# Minibinder edits against a TIGR03618 family oxidoreductase

The target was the TIGR03618 family F420-dependent PPOX class oxidoreductase of a Chloroflexota bacterium.

Target sequence: MTDTRSAASALSSTVRAFLAEPRFATIATVGEDGSPHQAVVWYLLDDEGIVINSAVGRRWPADLVRDGRISVTVPDGTDGYRWVGLDGHVTVLTDQPTAQADIAAMARRYHTDRPDHAEAEIRRFQTQVRISFRVRVNAIHDHLD

Starting binder: SEEKKKLLKVAIKLLKEVYSKKNQSESDAEAIIKAIEGESVKELKDILKNLMKSLKAIDKGKDEDDDDDNQ

A model of the two together, with the target as the first chain:
């Protein structure tokens, strides 16, 4: 009933429209020793917030499994004064049909001008173990006009 | 089940090998192992299959392009 629905309903229409474009997000994760780590990632947006996805074999998904705290920055890409920040905690989603569907949707979203390339990438992803992370937002930093 | 325990044992070994070959810590592999321990037998079989494919790609040098999150 709880924090996820409240956080999703807190996103303004302007923030939702900004995030609906296939922008590149920078995520910050907490390392095993407390150190910060960053990665640039694709994401999906739905009514509950954003989803990110990784193949196994990288550090940042292991960080998030150990410590679900996350911060996300999504810059405009052209205007350095425009950006949205999201602070929150992840839910780990290891169901492979779900994780594979998520990364496939991301590939199609970020390669809308190259559909053959997207499908080739999706076939490559199918040889990987994938994990999705749902970002349950608890704070929004709106730097849009 | 005995089948699940056997599949987990193999998946654990393969996950550690993936992380080792990518020059990532064993504790990172252990975190992922912990995340998948609750998966069904069917799901663990699929995970195992894809871990084997990932290792084959790493051994051929193809998967080094996937070390970065360049999605």
């Amino acid at each position: 009933m709880t924090d996820t629905r409240s956080a999703a309903s807190a996103l303004s229409s302007t923030v939702r429209a900004f995030l609906a474009e296939p922008r590149f997000a920078t995520i910050a994760t907490v390392g095993e020793d407390g150190s910060p780590h960053q990665a640039v990632v694709w994401y999906l947006l739905d009514d509950e917030g954003i989803v990110i996805n990784s193949a196994v074999g990288r550090r940042w998904p292991a960080d998030l499994v150990r410590d679900g705290r996350i911060s996300v920055t999504v810059p405009d890409g052209t205007d350095g004064y425009r950006w949205v920040g999201l602070d929150g905690h992840v839910t780990v989603l290891t169901d492979q049909p779900t994780a594979q569907a998520d990364i496939a949707a991301m590939a199609r979203r970020y390669h809308t001008d190259r559909p053959d390339h997207a499908e080739a990438e999706i076939r490559r992803f199918q040889t990987q173990v994938r994990i999705s992370f749902r970002v349950r937002v608890n704070a929004i930093h709106d730097h849009l006009d | 089940s005995e089948e699940k325990k056997k599949l987990l044992k193999v998946a654990i070994k393969l996950l550690k090998e993936v992380y080792s070959k990518k020059n990532q810590s064993e504790s990172d592999a252990e975190a992922i192992i912990k995340a998948i321990e609750g998966e069904s037998v069917k799901e663990l079989k699929d995970i195992l299959k894809n871990l084997m494919k990932s290792l084959k790609a790493i051994d051929k040098g193809k998967d080094e392009d996937d070390d970065d999150d360049n999605q």

All structures and binding effects here came from computation, and none was measured.

## The tail and helix 3

The first step was E39->S + I47->T + N70->I. Binder E39 had hydrogen-bonded to target T94, I47 had rested on target Q96 and V129, and N70 had lacked a steady partner. For these edits, predicted binding was higher, and the variant became the reference. S39 only grazed T94 and T47 kept V129, while I70 settled against target F24, V40, V41 and W42. Covering that hydrophobic patch probably helped, though no edit was tested alone.

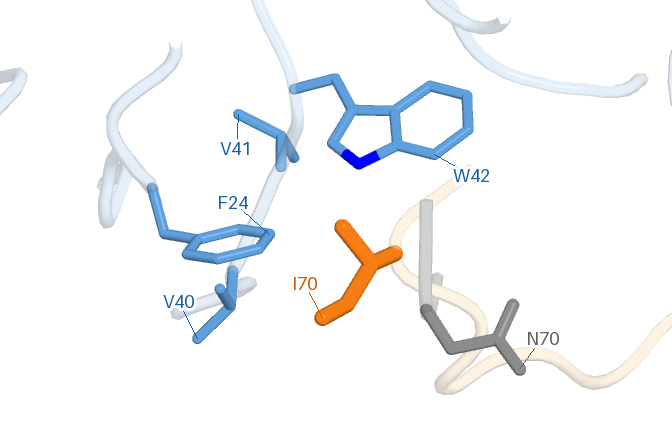
N70->I beside target F24, V40, V41 and W42, with the old side chain gray, the new one orange and the target blue. In every panel, a dashed line is a polar contact in that particular model; a bond that most other predictions lack is treated as absent in the text.

Next came Q24->S + L51->F + K53->M. Binder Q24 had brushed target G57 and R59, while L51 had leaned on target V129 and K53 on target T127. The edits left the predicted hold much looser than the reference's. S24 bonded to the G57 backbone, M53 stayed on T127 and F51 also reached target V56, but binder Y19 lost its bond to the target R58 backbone. The larger ring may have disturbed the fit.

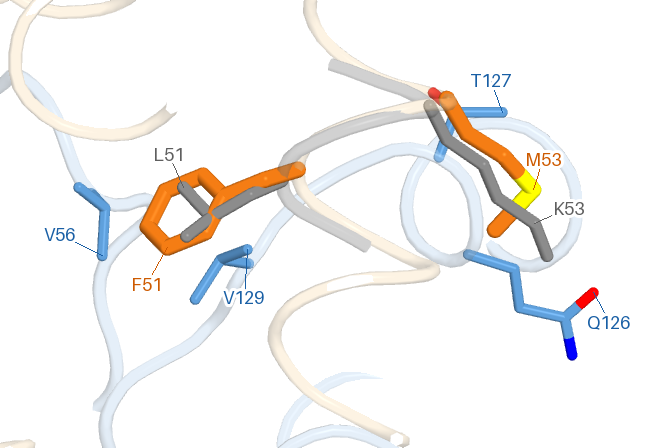
L51->F and K53->M with target V56, Q126, T127 and V129.

Q24->M + I36->R + L51->H changed binder Q24 and L51 again, along with I36, which had lain against target T94. Carrying these edits, the binder was predicted to attach far less firmly. No reliable pose emerged, so the cause was uncertain, but replacing two hydrophobic contact residues with polar ones was plausibly costly.

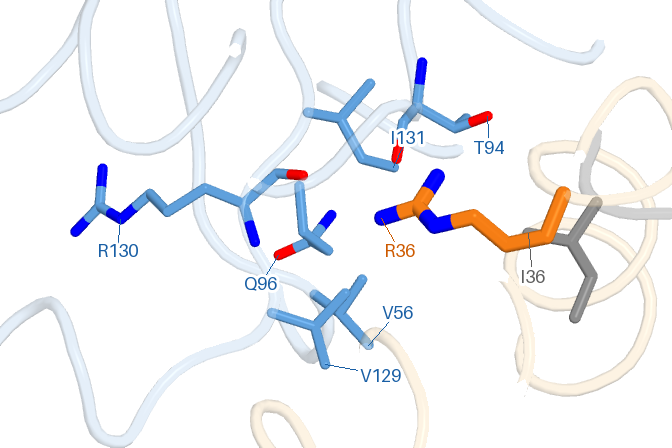
I36->R, laid onto the earlier pose, with target V56, T94, V129 and I131.

L51->Q + D65->S + D69->H followed. Besides L51 on target V129, it replaced binder D65, which had formed a salt bridge with target R58 and a hydrogen bond with target Q128, and D69, whose backbone had bonded to R58. Computed binding was much lower. The pose moved, S65 had no stable contact, and Q51 and H69 only skimmed target V56 and R58, respectively. Losing hydrophobic and charged contacts together may have unseated the binder.

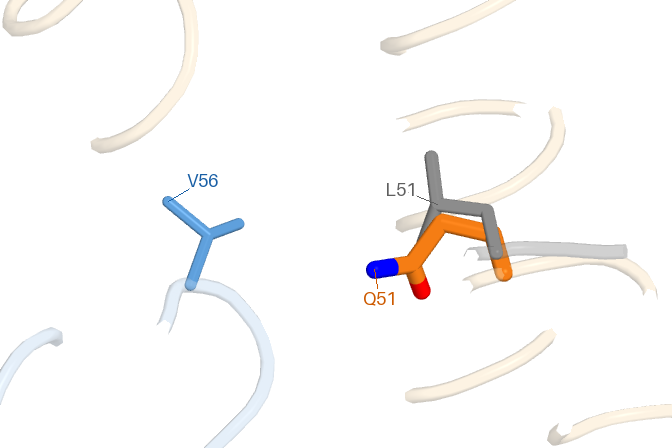
L51->Q near target V56, with the old binder laid onto the new pose.

In V41->L + L51->A, binder V41 had made no lasting target contact, unlike L51 on target V129. The pair left the modelled hold far looser. Neither new residue engaged the target, the binder shifted, and its Y19 lost target V56 and both backbone hydrogen bonds. The larger L41 might have altered the binder's own packing, so the alanine could not be blamed alone.

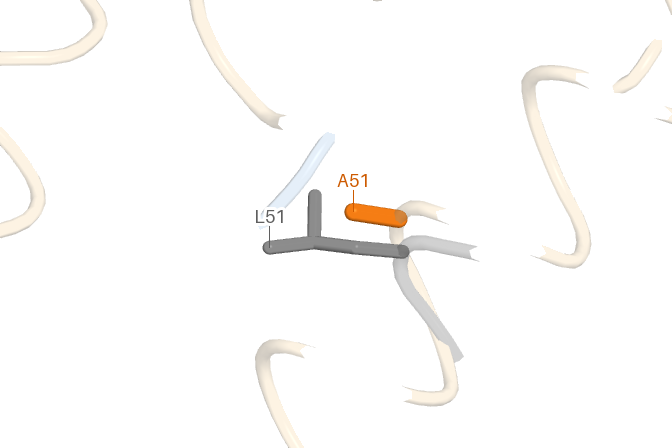
L51->A, with the old binder laid onto the new pose and no target residue near enough to draw.

## Around the target's V56 to R59 stretch

Y19->L + N50->Y replaced two hydrogen-bonding residues. Binder Y19 had covered target V56 and G57 and bonded to the G57 and R58 backbone, while N50 had bonded to target Q96 and the Q128 backbone. The variant was expected to attach about as firmly as the reference. L19 kept only V56, but Y50 spread over target Q96, Q100, Q126 and V129, and binder Q24 took up bonds to G57 and R58. These gains may have offset the losses.

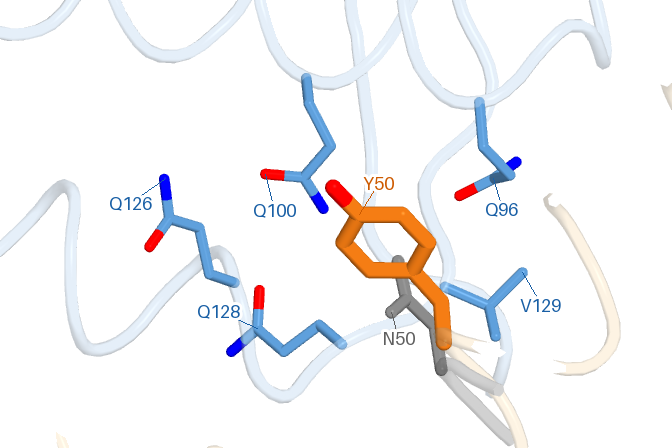
N50->Y among target Q96, Q100, Q126, Q128 and V129.

The next step was V18->I + D67->K. Binder V18 had grazed target V56 and G57, and D67 had lain against target R58 and bonded to the R59 backbone. For this pair, predicted binding was lower. I18 stayed marginal and K67 found no steady partner. A positive charge probably suited these arginines poorly, and lysine could not accept a backbone hydrogen bond as aspartate could.

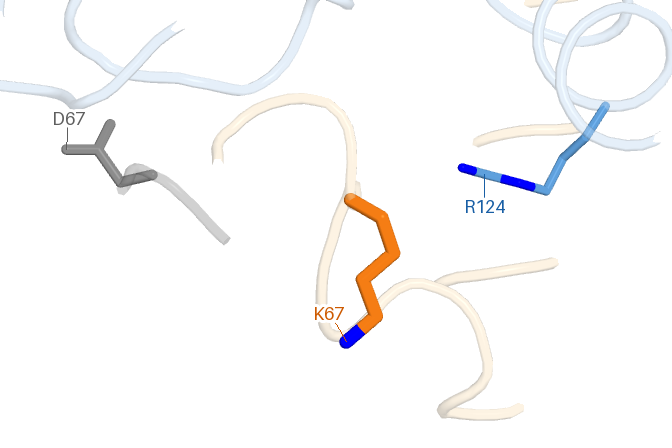
D67->K near target R124, with the old binder laid onto the new pose.

Y19->F + E43->L + D65->N removed the Y19 hydroxyl from beside the target backbone, the E43 charge from near target D95, and the D65 charge from target R58. It left the computed hold much looser. In a shifted pose, F19 met target G57 and A62, L43 met target Q96 and V129, and N65 held nothing steadily. Both D65 replacements had now accompanied a displaced binder, suggesting that the salt bridge helped position it.

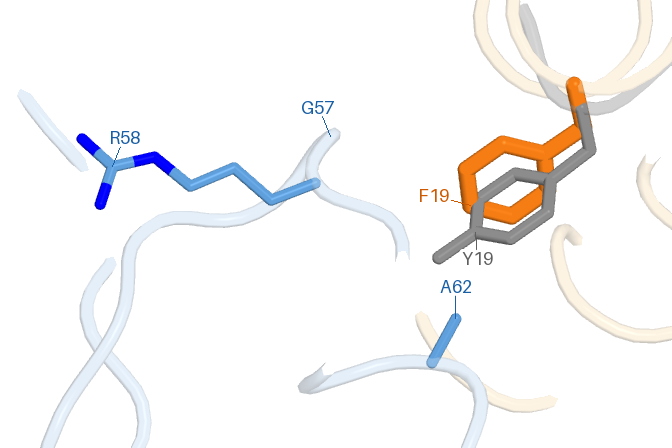
Y19->F with target G57, R58 and A62, the old binder laid onto the new pose.

## The end of the tail and nearby helix contacts

E43->Q + Q71->H again neutralized binder E43 near target D95. Binder Q71 had rested on target W42 and F125, its backbone bonded to target R130. With these edits, the binder was predicted to attach with about equal firmness. H71 kept those contacts and Q43 only brushed D95, so the repulsion between the acids was probably minor.

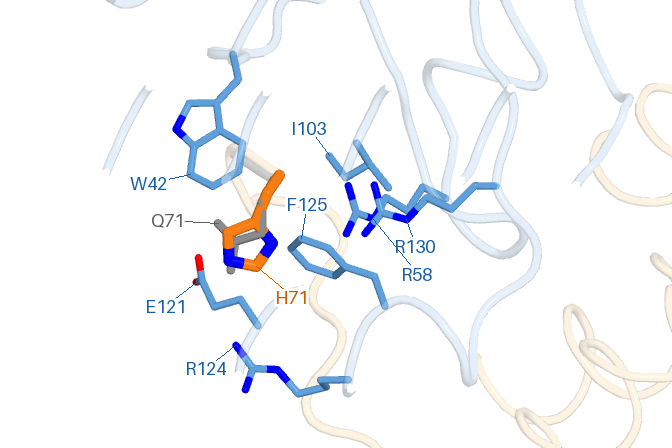
Q71->H with target W42, E121, F125 and R130.

D66->N + D69->T changed two tail acids: D66 had skimmed target R58, and D69 had bonded to it through the binder's backbone. Predicted binding was higher, and this variant became the reference. N66 remained peripheral, while T69 kept the bond and also packed against R58. Binder Q24 gained a bond to the target G57 backbone, and Q71 one to target E121. Closer packing or less crowding of negative charge within the tail could have explained the gain.

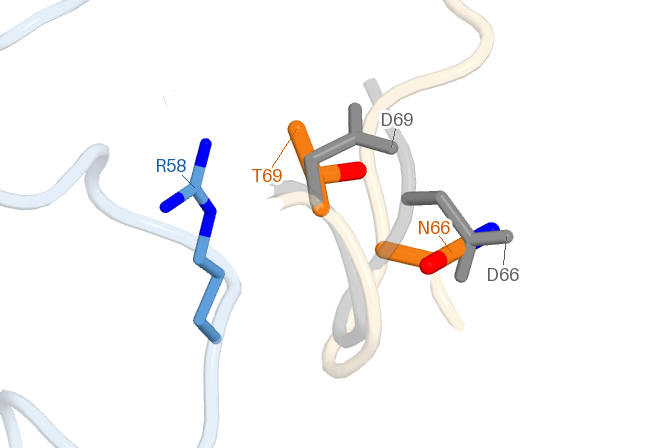
D66->N and D69->T beside target R58.

A35->L + L51->K altered binder A35, which had sat on target V65, and L51, on target V129. The edits left the expected hold far looser. No trustworthy pose was found. Leucine may have been too bulky against V65, or lysine's charge unwelcome beside V129.

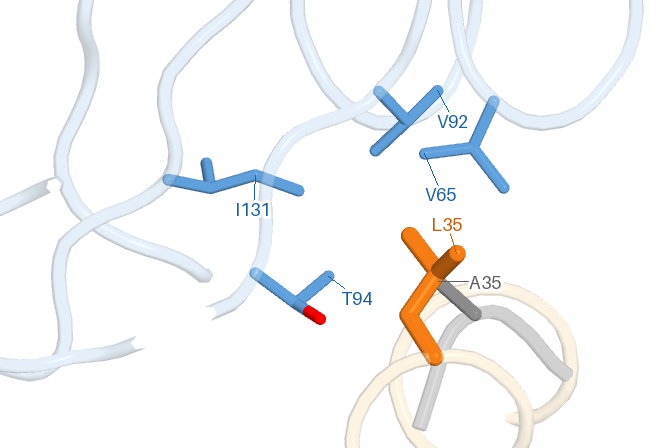
A35->L with target V65, V92, T94 and I131.

Then came Q24->K + Q71->P. Binder Q24 had bonded to the target G57 backbone. Q71 had touched target W42, F125 and E121, with bonds from its backbone to target R58 and R130. Carrying both edits, the binder attached about as firmly in the model. K24 kept its bond, and P71 traded E121 for target I103 while retaining the rest, apparently an even exchange.

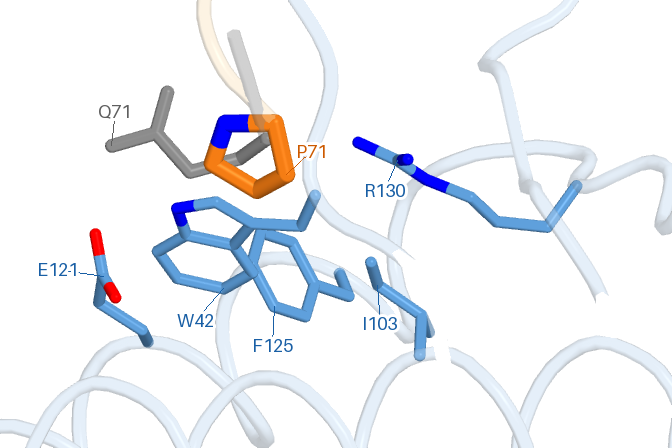
Q71->P with target W42, I103, E121, F125 and R130.

## Helix 1

V18->Y + K22->Y put aromatic rings where binder V18 had brushed target V56 and G57 and K22 had lain against G57. For this pair, computed binding was much lower. Y18 reached V56 and Y22 had no stable contact, while binder Y19 lost V56 and its bond to the target R58 backbone. The added bulk probably displaced Y19.

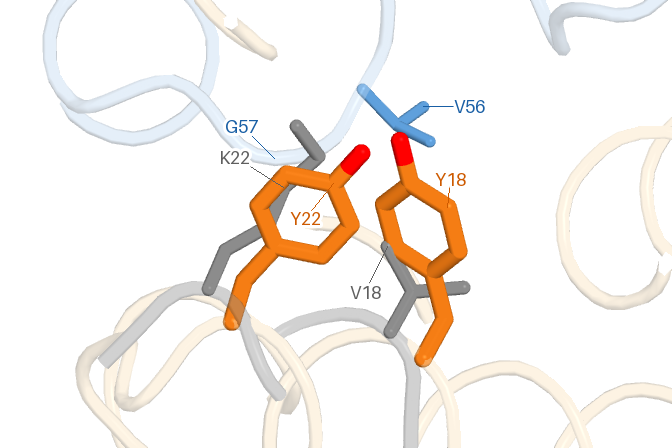
V18->Y and K22->Y near target V56 and G57.

Y19->N + D67->F replaced binder Y19, on target V56 to R58, and D67, bonded to the target R59 backbone. It left the predicted hold far looser. N19 scarcely reached target G57, F67 had no lasting partner, and binder T69 came away from R58. Unlike the earlier leucine, asparagine did not cover V56, which probably compounded the loss of the D67 bond.

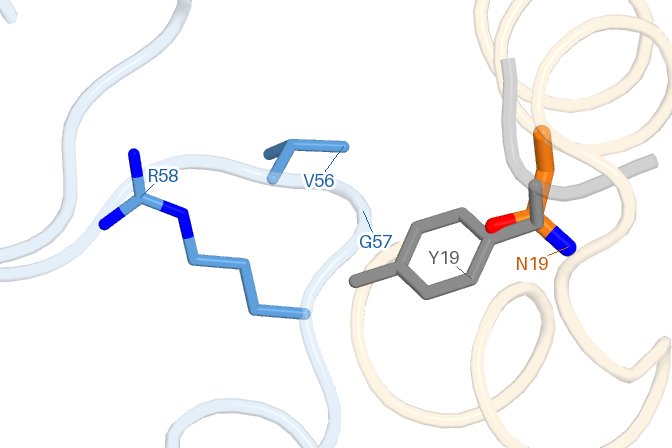
Y19->N with target V56, G57 and R58.

## Helices 2 and 3, with the tail tip

In E37->Q + S40->T + Q71->P, binder E37 and S40 had made no steady target contact, and Q71 had rested on target W42 and F125. The variant was expected to attach with much the same firmness. Q37 and T40 stayed uninvolved. P71 again added target I103, perhaps balancing binder I70's loss of target V41 and W42.

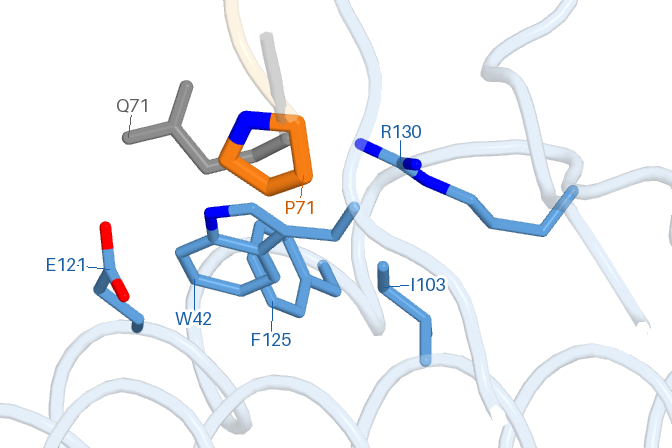
Q71->P among target W42, I103, E121, F125 and R130.

A31->S + K53->I changed binder A31, set against target A62 and V65, and K53, on target T127. Modelled binding was lower. S31 bonded to the A62 backbone and touched target R66 but left V65. I53 stayed on T127, though binder S54 lost its backbone bond there. The new polar contact may not have repaid the lost hydrophobic one, but either edit could have been responsible.

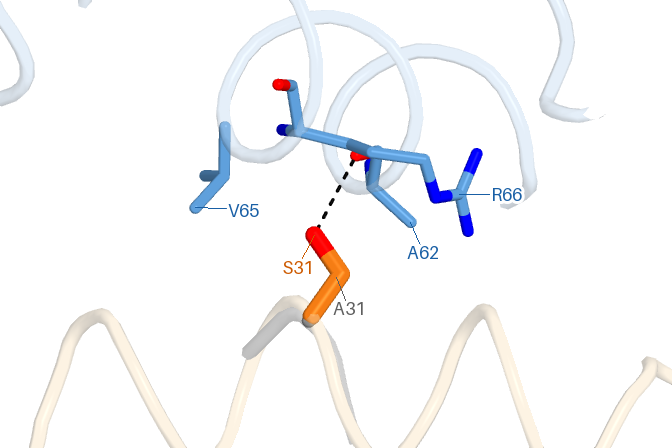
A31->S with target A62, V65 and R66.

L51->A + L55->I + Q71->P combined changes at L51, on target V129, at L55, without a steady target contact, and at Q71, on target W42 and F125. It left the predicted hold about as it was. A51 only grazed V129, I55 stayed off the target, and P71 picked up target I103. Leucine at 51 was therefore not indispensable, though the contacts did not explain why alanine fared so differently here than alongside V41->L.

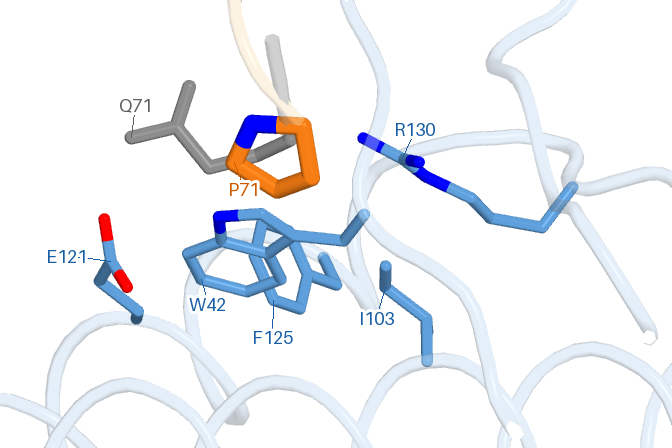
Q71->P beside target W42, I103, E121, F125 and R130.

## What the predictions favored

The best design carried E39->S + I47->T + N70->I + D66->N + D69->T and was predicted to bind far better than the start, with a confidently modelled interface.

Final binder: SEEKKKLLKVAIKLLKEVYSKKNQSESDAEAIIKAIEGSSVKELKDTLKNLMKSLKAIDKGKDEDNDDTIQ

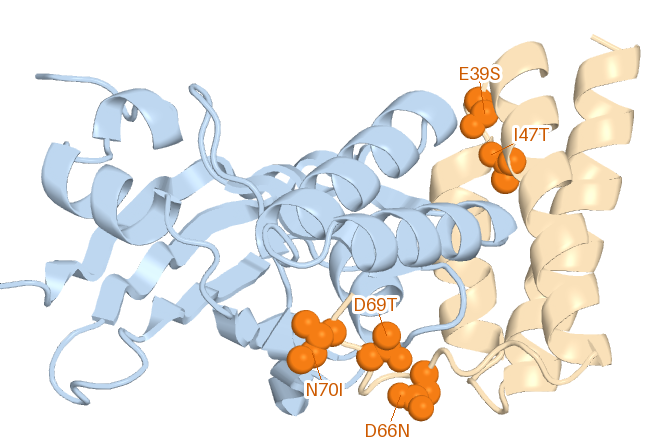
The whole final complex, with the target pale blue, the binder pale orange and the side chains that differ from the start as orange spheres.

With edits always grouped, preferences at single positions remained inferences. In the binder's tail, the predictions favored a hydrophobic residue at 70 for target F24, V40, V41 and W42, aspartates at 65 and 67 for target R58 and R59, and N66 with T69. Position 71 accepted glutamine, histidine or proline against target W42 and F125.

In the helices, they favored tyrosine at 19 over target V56 to R58, with leucine tolerated alongside Y50. They also favored small alanines at 31 and 35 against target V65, isoleucine at 36 on target T94, and leucine at 51 on target V129 as the safest choice. Changes to avoid were aromatic rings at 18 and 22 together, polar, charged or aromatic residues at 51, and removal of the acids at 65 and 67.